Nanobody replacements at the surface of a transcriptional regulator

The nanobody covered a patch of helices and loops on its target, a transcriptional regulator. The patch combined acidic side chains, an arginine and a glutamine with small nonpolar residues and exposed loop backbone. All structures here were predicted, and every effect on binding was judged from the computed interface, not measured.

Target sequence: MASTPSVSELRRTKFARRLPAELSELAGPAHGTVSLPLHMAWSGLTQFDLERPRLRMSFYRIVLAEGMRDDLVQYLNHDLLISMWPVLRTLISRDIRDTWESAFTELTAHATAVA

Starting nanobody: QVQLQESGGGLVQAGGSLTLSCAVSGLTFSSYFMGWFRQAPGKEREFVAAIASSGSYTYYTDSVKGRFTISRDNAKNTVFLQMNSLKPEDTAVYYCAARRKGYGGFLTEPESYQYWGQGTQVTVSS

Predicted complex (target, then binder):
């Protein structure tokens, strides 16, 4: 009848709890310099200039990997996430990537276009 | 023409409750995040709470968590702030504000909100 979920399924369920209900809830800044909150700033670099592509990519990787729902909504920008996704999807864990792509079809369309 | 009209302010004793309402017209309400800000005399306007356009996400400044609840009714184009366990420190003019979903500024910054109400006074006596 019921089956025991795998470790990967459990991880994906935990990541899914953090997702916004829709990508349009993402309300983060598109420009300027952003500061990581302390609970995510364990790498030492706390300031990220969103005008610099390498720094912006690093910031998005950290927020996707470490962020709770409030962090995702407040630090990720809707349009930037979509435009950066073809590269971002190669830099984040498979569980995070699969969770986001299964939830938001906009991300799947962009991944296909790059390929 | 966009209009935001707050109501429900007044004088209340510490520990009491108030419900603020903000009626919104002239925009597609379901396309906007709504926020409440407040400003005490001599202080800068500060973020209180925000709610996503669908109602599925809410966020609060730390000093009001557990005491205040933001909600919205998209059928009535109205956003609400239920304020419980009020303290004298909550005394301020409360402003309703609207920002388009997808806008690229910080959710907690007044500059990210395109439309503002006139404000309603809340006074909490000890």
């Amino acid at each position: 009848m019921a089956s025991t979920p795998s470790v990967s399924e459990l991880r994906r369920t935990k990541f899914a709890r953090r997702l916004p209900a829709e990508l349009s809830e993402l309300a983060g800044p598109a420009h300027g310099t952003v500061s990581l909150p302390l609970h995510m700033a364990w790498s030492g670099l706390t300031q990220f200039d969103l005008e610099r592509p390498r720094l912006r990519m690093s910031f998005y990787r950290i927020v996707l990997a470490e962020g709770m729902r409030d962090d995702l909504v407040q630090y990720l920008n809707h349009d930037l996430l979509i435009s950066m996704w073809p590269v971002l999807r190669t830099l984040i864990s498979r569980d995070i990537r699969d969770t986001w792509e299964s939830a938001f079809t906009e991300l799947t369309a962009h991944a296909t276009a790059v390929a | 023409q966009v209009q935001l009209q707050e109501s429900g302010g007044g004088l209340v004793q510490a520990g009491g409750s108030l419900t603020l309402s903000c009626a919104v017209s002239g925009l597609t309400f379901s396309s906007y995040f709504m926020g409440w800000f407040r400003q005490a005399p001599g202080k800068e306007r500060e973020f209180v709470a925000a709610i996503a356009s669908s109602g599925s996400y809410t966020y609060y400044t730390d000093s009001v968590k557990g005491r205040f609840t933001i909600s919205r009714d998209n059928a009535k184009n109205t956003v609400f702030l239920q304020m419980n366990s009020l303290k004298p420190e909550d005394t301020a003019v409360y402003y309703c504000a609207a920002r388009r979903k997808g806008y690229g500024g910080f959710l907690t910054e007044p500059e990210s909100y395109q439309y503002w109400g006139q404000g309603t006074q809340v006074t909490v006596s000890s």

Numbering is sequential along each chain and follows no antibody scheme. At the start, the binder's CDR1 and CDR2 loops surrounded target Glu25, while two CDR2 tyrosines lay against the helical stretch from target Arg69 to Gln74. CDR3 reached target Ser24 and ran along the loop around Ala27 and Pro29.

1. The first candidate combined A52K in CDR2 with R99M and G104F in CDR3, and ranked far lower than the start. Binder Ala52 had rested against target Glu25, Arg99 had grazed target Ala27, and Gly104 had shared a backbone hydrogen bond with target Ala30. No reliable pose emerged. Large side chains at two small positions may have crowded the interface, though the effects could not be separated.

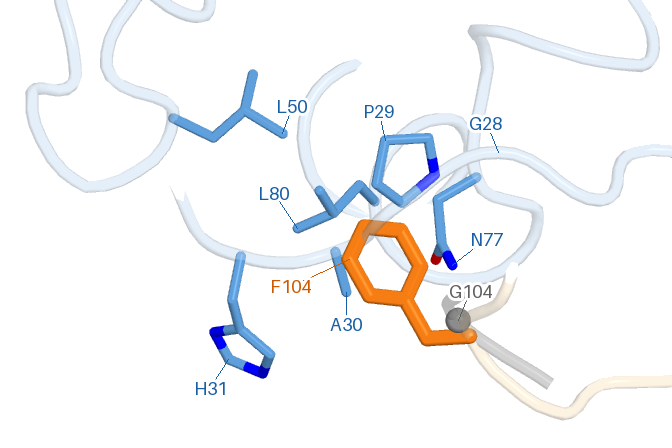
G104F overlaid on the earlier pose near target Pro29, Ala30 and Asn77, with the old residue in gray, the new side chain in orange and target residues in blue. In every panel, a dashed line is a polar contact in that particular model; a bond that most other predictions lack is treated as absent in the text.

2. Y57H, alone in CDR2, was predicted to impair binding severely. The tyrosine had packed against target Arg69, Asp70 and Val73 and hydrogen-bonded to Asp70 and Gln74. Histidine is also aromatic and polar, but its shorter reach probably could not span those partners, and the binder could no longer be placed with confidence.

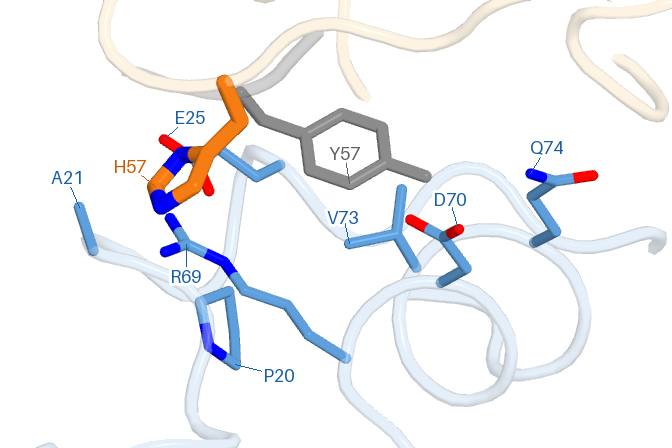
Y57H overlaid on the earlier pose, with target Arg69, Asp70, Val73 and Gln74.

3. With S54A in CDR2 and R99G in CDR3, the modelled interface deteriorated sharply and its pose became uncertain. Binder Ser54 had hydrogen-bonded to target Glu25, and alanine has no hydroxyl to offer a carboxylate. Arg99 had only brushed target Ala27, but glycine could have loosened CDR3, so either replacement might have been responsible.

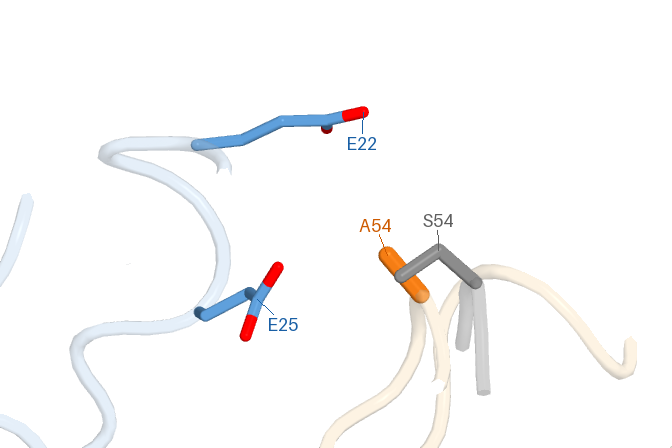
S54A beside target Glu22 and Glu25.

4. Pairing F33L in CDR1 with Y59Q in CDR2 gave a candidate that ranked far lower. Binder Phe33 had lain against target Glu25, and Tyr59 against target Asp70 and Gln74. Flat rings can cover the carbon portions of such polar side chains, and removing two at once may explain why no dependable pose remained.

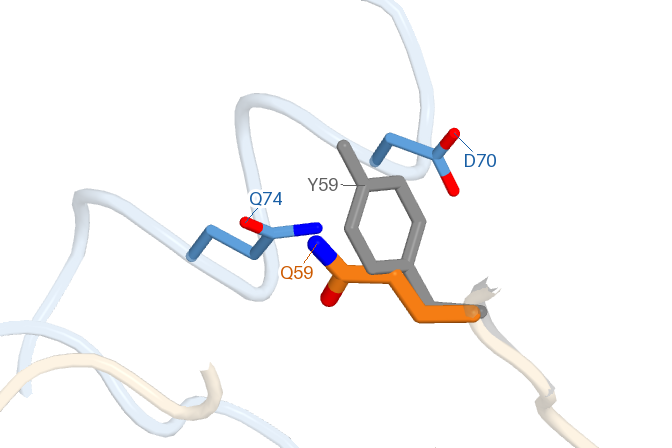
Y59Q overlaid on the earlier pose, next to target Asp70 and Gln74.

5. F33Y, S56D and Y57V together were predicted to impair binding greatly. Binder Phe33 and Ser56 had both met target Glu25, the serine through a hydrogen bond. Aspartate would put a negative charge near that glutamate, while valine lacks the ring and hydroxyl that Tyr57 had presented to the target helix. Without a trustworthy pose, both explanations remained guesses.

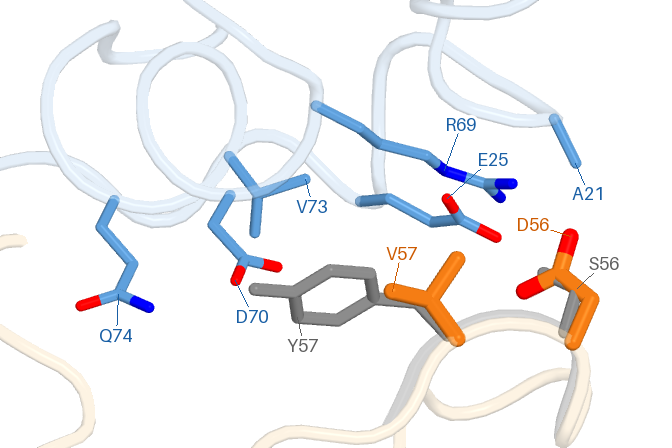
Y57V and S56D overlaid on the earlier pose, among target Glu25, Arg69, Asp70 and Gln74.

6. The single CDR3 replacement L107G ranked far lower. Leucine had packed against target Ala27, a natural nonpolar pairing, and with glycine the complex had no convincing arrangement. The loss of that packing, extra freedom in the loop, or both probably caused the drop.

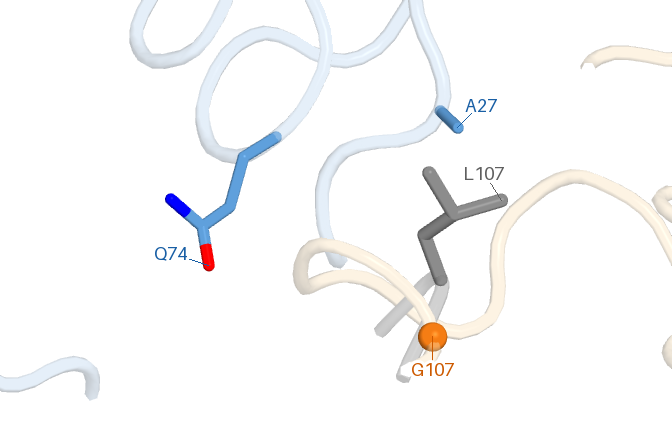
L107G with target Ala27 and Gln74.

7. When F33N, R99I and K101T were made together, the modelled interface deteriorated badly. The original binder residues had touched target Glu25, Ala27 and Ser24 respectively, Arg99 only lightly. All three side chains became smaller, which may have left gaps, but the new pose was too uncertain to read. The starting nanobody remained the best design so far.

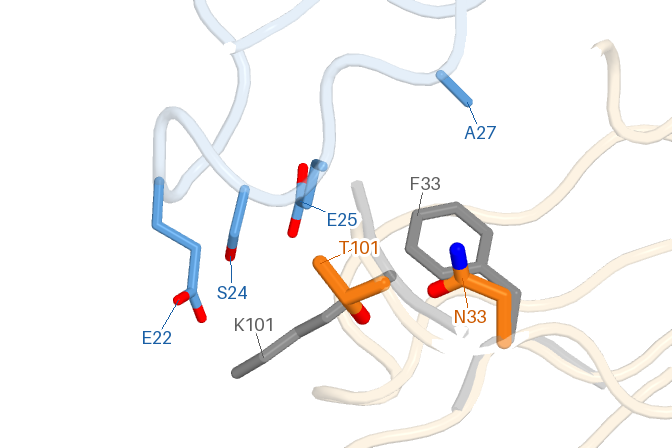
F33N and K101T overlaid on the earlier pose, near target Ser24, Glu25 and Ala27.

8. T108S in CDR3 was predicted to improve binding, and this candidate became the best design so far. Threonine had skimmed target Gln74, whereas serine made no consistent contact. Elsewhere, binder Arg99 gained a hydrogen bond to the backbone of target Ala27, and binder Gly105 bonded backbone to backbone with target Gly28. Removing a methyl group may have let CDR3 settle against the target loop.

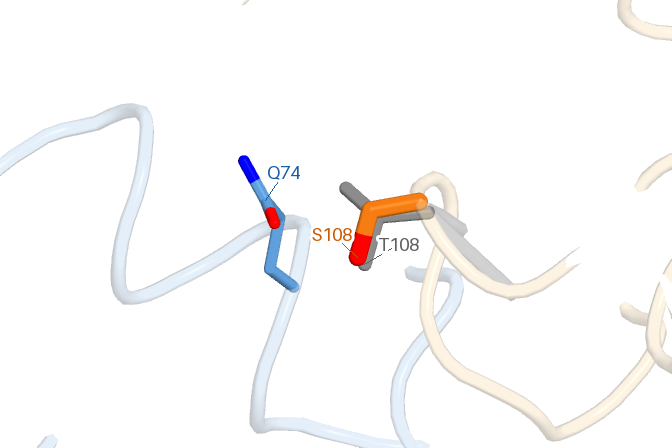
T108S beside target Gln74.

9. Adding M34F in CDR1 and Y103W in CDR3 produced a candidate that ranked higher, and both were carried forward. Binder position 34 had no stable target contact before or after, while the light contacts of position 103 moved from target Ala27 and Gly28 to Leu26 and Ala27. Target Glu25 gained hydrogen bonds from the side chain and backbone of binder Ser53 and the backbone of Ser54, but lost the one from Ser56. Binder Arg99 also lost its bond to target Ala27. The benefit was perhaps indirect, through loop positioning, and could not be assigned to either replacement.

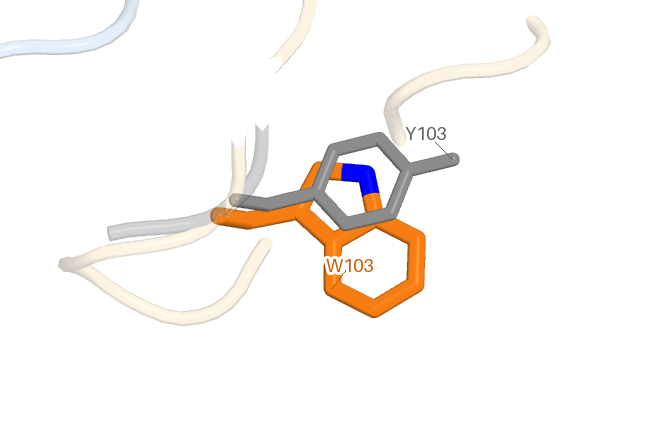
Y103W, with no target residue close enough to be drawn.

10. S56H in CDR2 was predicted to impair binding heavily. In the best design so far, binder Ser56 now hydrogen-bonded to target Arg69. The bulkier imidazole ring may have disrupted that bond without finding a substitute in this particular sequence, although there was no reliable pose in which to check.

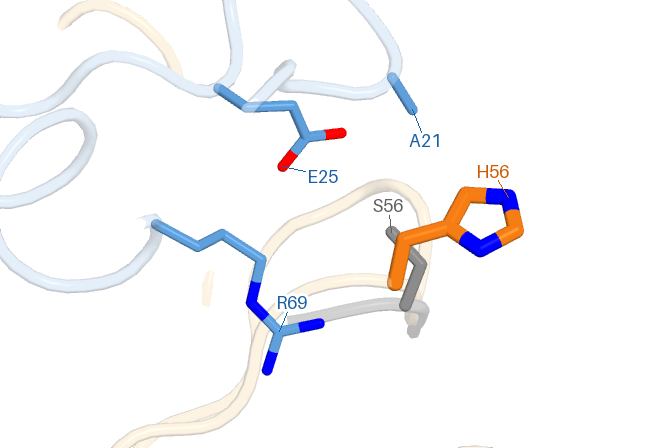
S56H with target Ala21, Glu25 and Arg69.

11. After Y59W alone, the modelled interface deteriorated steeply, leaving the binder's placement in doubt. Binder Tyr59 had packed against target Asp70 and Gln74. Tryptophan kept the position aromatic, so the result suggested that ring size and shape, or the tyrosine hydroxyl, mattered against this helix.

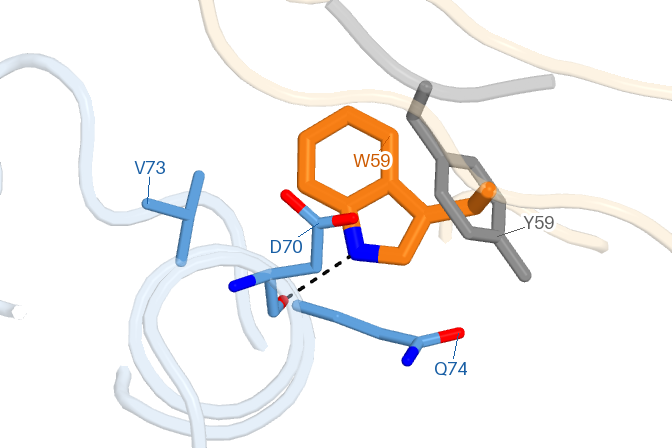
Y59W next to target Asp70, Val73 and Gln74.

12. A candidate joining S56H to the CDR3 replacements R100Y and S112N ranked far lower and gave no credible pose. It removed the serine that had bonded to target Arg69, whereas binder Arg100 and Ser112 had made no lasting target contact. The outcome resembled that of S56H alone and said little about the other two.

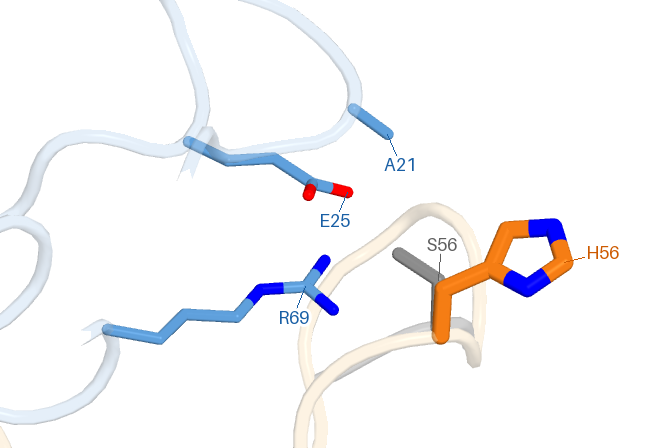
S56H overlaid on the earlier pose, near target Ala21, Glu25 and Arg69.

13. Y59W with G104A was predicted to impair binding markedly, and the docking was unresolved. Binder Gly104 had by now been in glancing contact with target Ala27, Gly28, Pro29 and Asn77. Because Y59W, facing target Asp70 and Gln74, had already caused a large drop alone, the effect of the added methyl group stayed unknown.

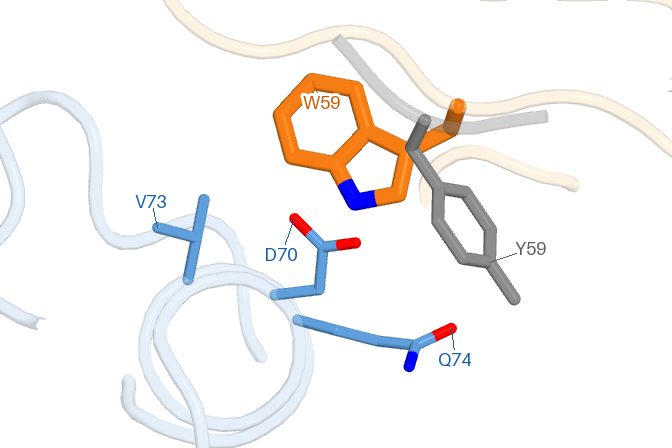
Y59W with target Asp70, Val73 and Gln74.

14. P110E in CDR3 ranked lower and was set aside. Neither proline nor glutamate held a contact with the target, so the contacts did not explain the result. The best design so far was still candidate 9.

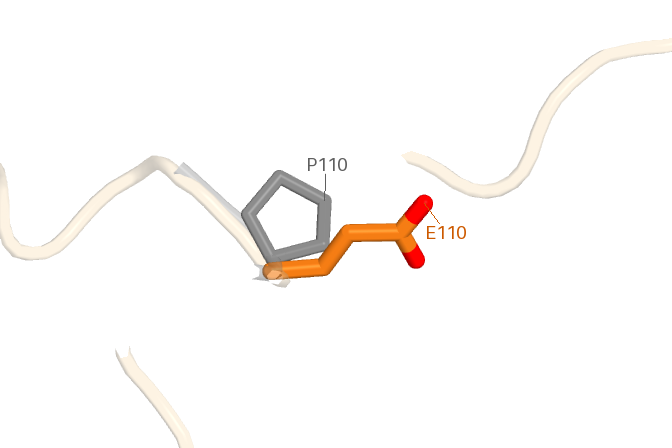
P110E, with no target residue near enough to appear.

15. With S56H, P110E and S112N combined, the modelled interface improved, and all three were kept. Binder His56 packed against target Ala21, where serine had bonded to Arg69, and positions 110 and 112 still had no regular target contact. Binder Ser54 and Tyr57 gained packing against target Glu25, as did Phe106 against target Gln74. Meanwhile, Glu25 lost its packing with binder Ala52 and its hydrogen bonds with Ser53. Since S56H and P110E had each ranked lower alone, their effects apparently depended on the surrounding sequence, and no single replacement could take the credit.

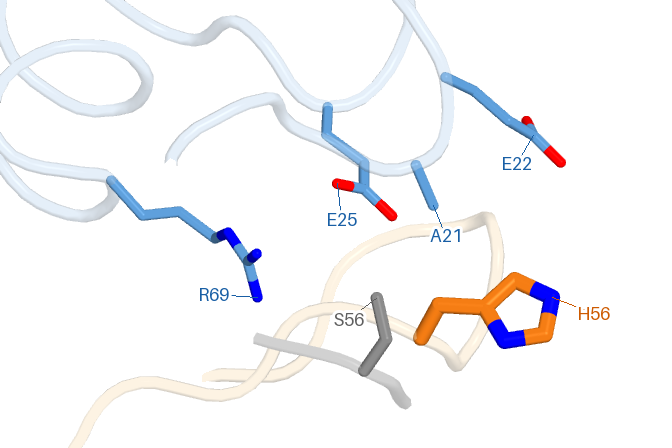
S56H among target Ala21, Glu22, Glu25 and Arg69.

16. H56F, Y57V and G104V, made on that design, ranked far lower and left no clear binding pose. Binder His56 had contacted target Ala21, and Tyr57 had bridged target Glu25, Arg69, Asp70 and Val73 while hydrogen-bonding to Asp70. Losing that tyrosine was a plausible cause, though valine at 104 might also have crowded the target loop that glycine had skirted.

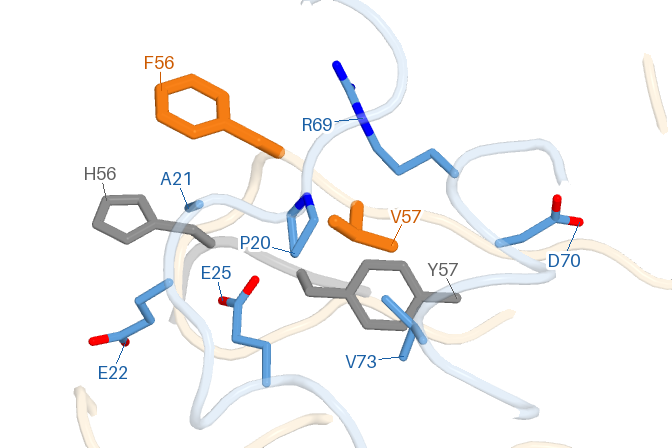
Y57V and H56F with target Ala21, Glu25, Arg69, Asp70 and Val73.

17. The CDR3 pair R99M and L107S was predicted to impair binding drastically. Binder Arg99 had only a marginal contact with target Ala27, but Leu107 had packed against target Ala27 and Gln74 and bonded to Gln74 through its backbone. Serine could in principle keep that bond but offers little nonpolar surface. No secure pose was found, as with L107G.

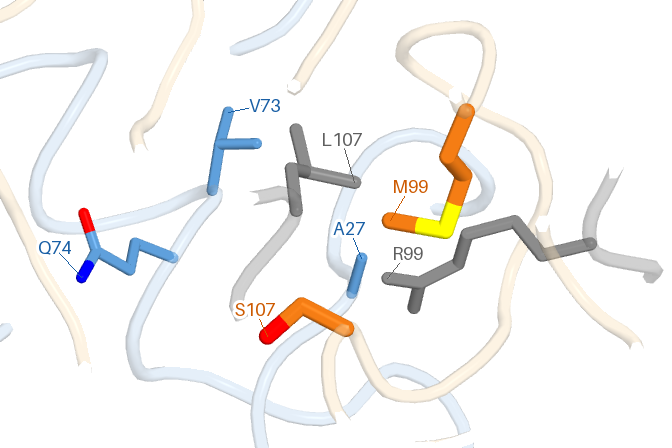
L107S and R99M near target Ala27, Val73 and Gln74.

18. Under Y57T, R99Y and G105E, the modelled interface deteriorated severely and had no well-defined pose. Threonine probably could not cover the target helix as binder Tyr57 had. Binder Gly105 had shared a backbone hydrogen bond with target Ala27, which Arg99 also brushed, so a charged side chain or a rigid ring there may have added to the damage.

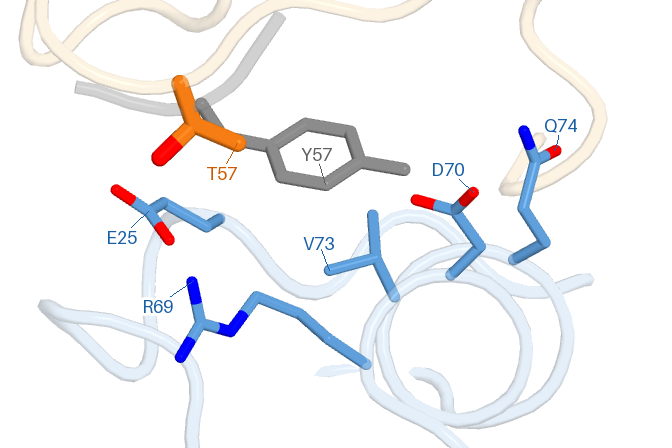
Y57T overlaid on the earlier pose, with target Glu25, Arg69, Asp70, Val73 and Gln74.

The best design overall was candidate 15, carrying M34F, S56H, Y103W, T108S, P110E and S112N. It ranked far higher than the start, although its interface was predicted with only moderate confidence.

Final nanobody: QVQLQESGGGLVQAGGSLTLSCAVSGLTFSSYFFGWFRQAPGKEREFVAAIASSGHYTYYTDSVKGRFTISRDNAKNTVFLQMNSLKPEDTAVYYCAARRKGWGGFLSEEENYQYWGQGTQVTVSS

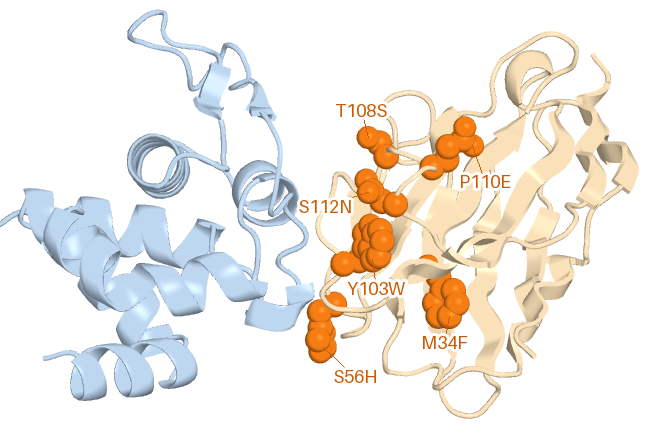
The final complex, with the target in pale blue, the binder in pale orange and side chains that differ from the start as orange spheres.

For this target, the predictions favored tyrosines at binder positions 57 and 59 against the helical stretch from target Arg69 to Gln74. Around target Glu25, the best design kept an aromatic ring at binder position 33 and a small hydrogen-bond donor at 54, though neither was tested alone. In CDR3, it used Gly105 to reach the backbone of target Ala27, aromatic Phe106 to cover target Gln74 and Tyr75, and nonpolar Leu107 to bridge target Ala27 and Gln74. Binder His56, against target Ala21, was favored only in the company of Glu110 and Asn112.

The predictions argued against shortening binder Tyr57 or Leu107, enlarging Tyr59 and, less certainly, adding side chains at Gly104 or Gly105. They favored keeping those central residues and varying their neighbors, including ones with little target contact, with each combination judged as a whole.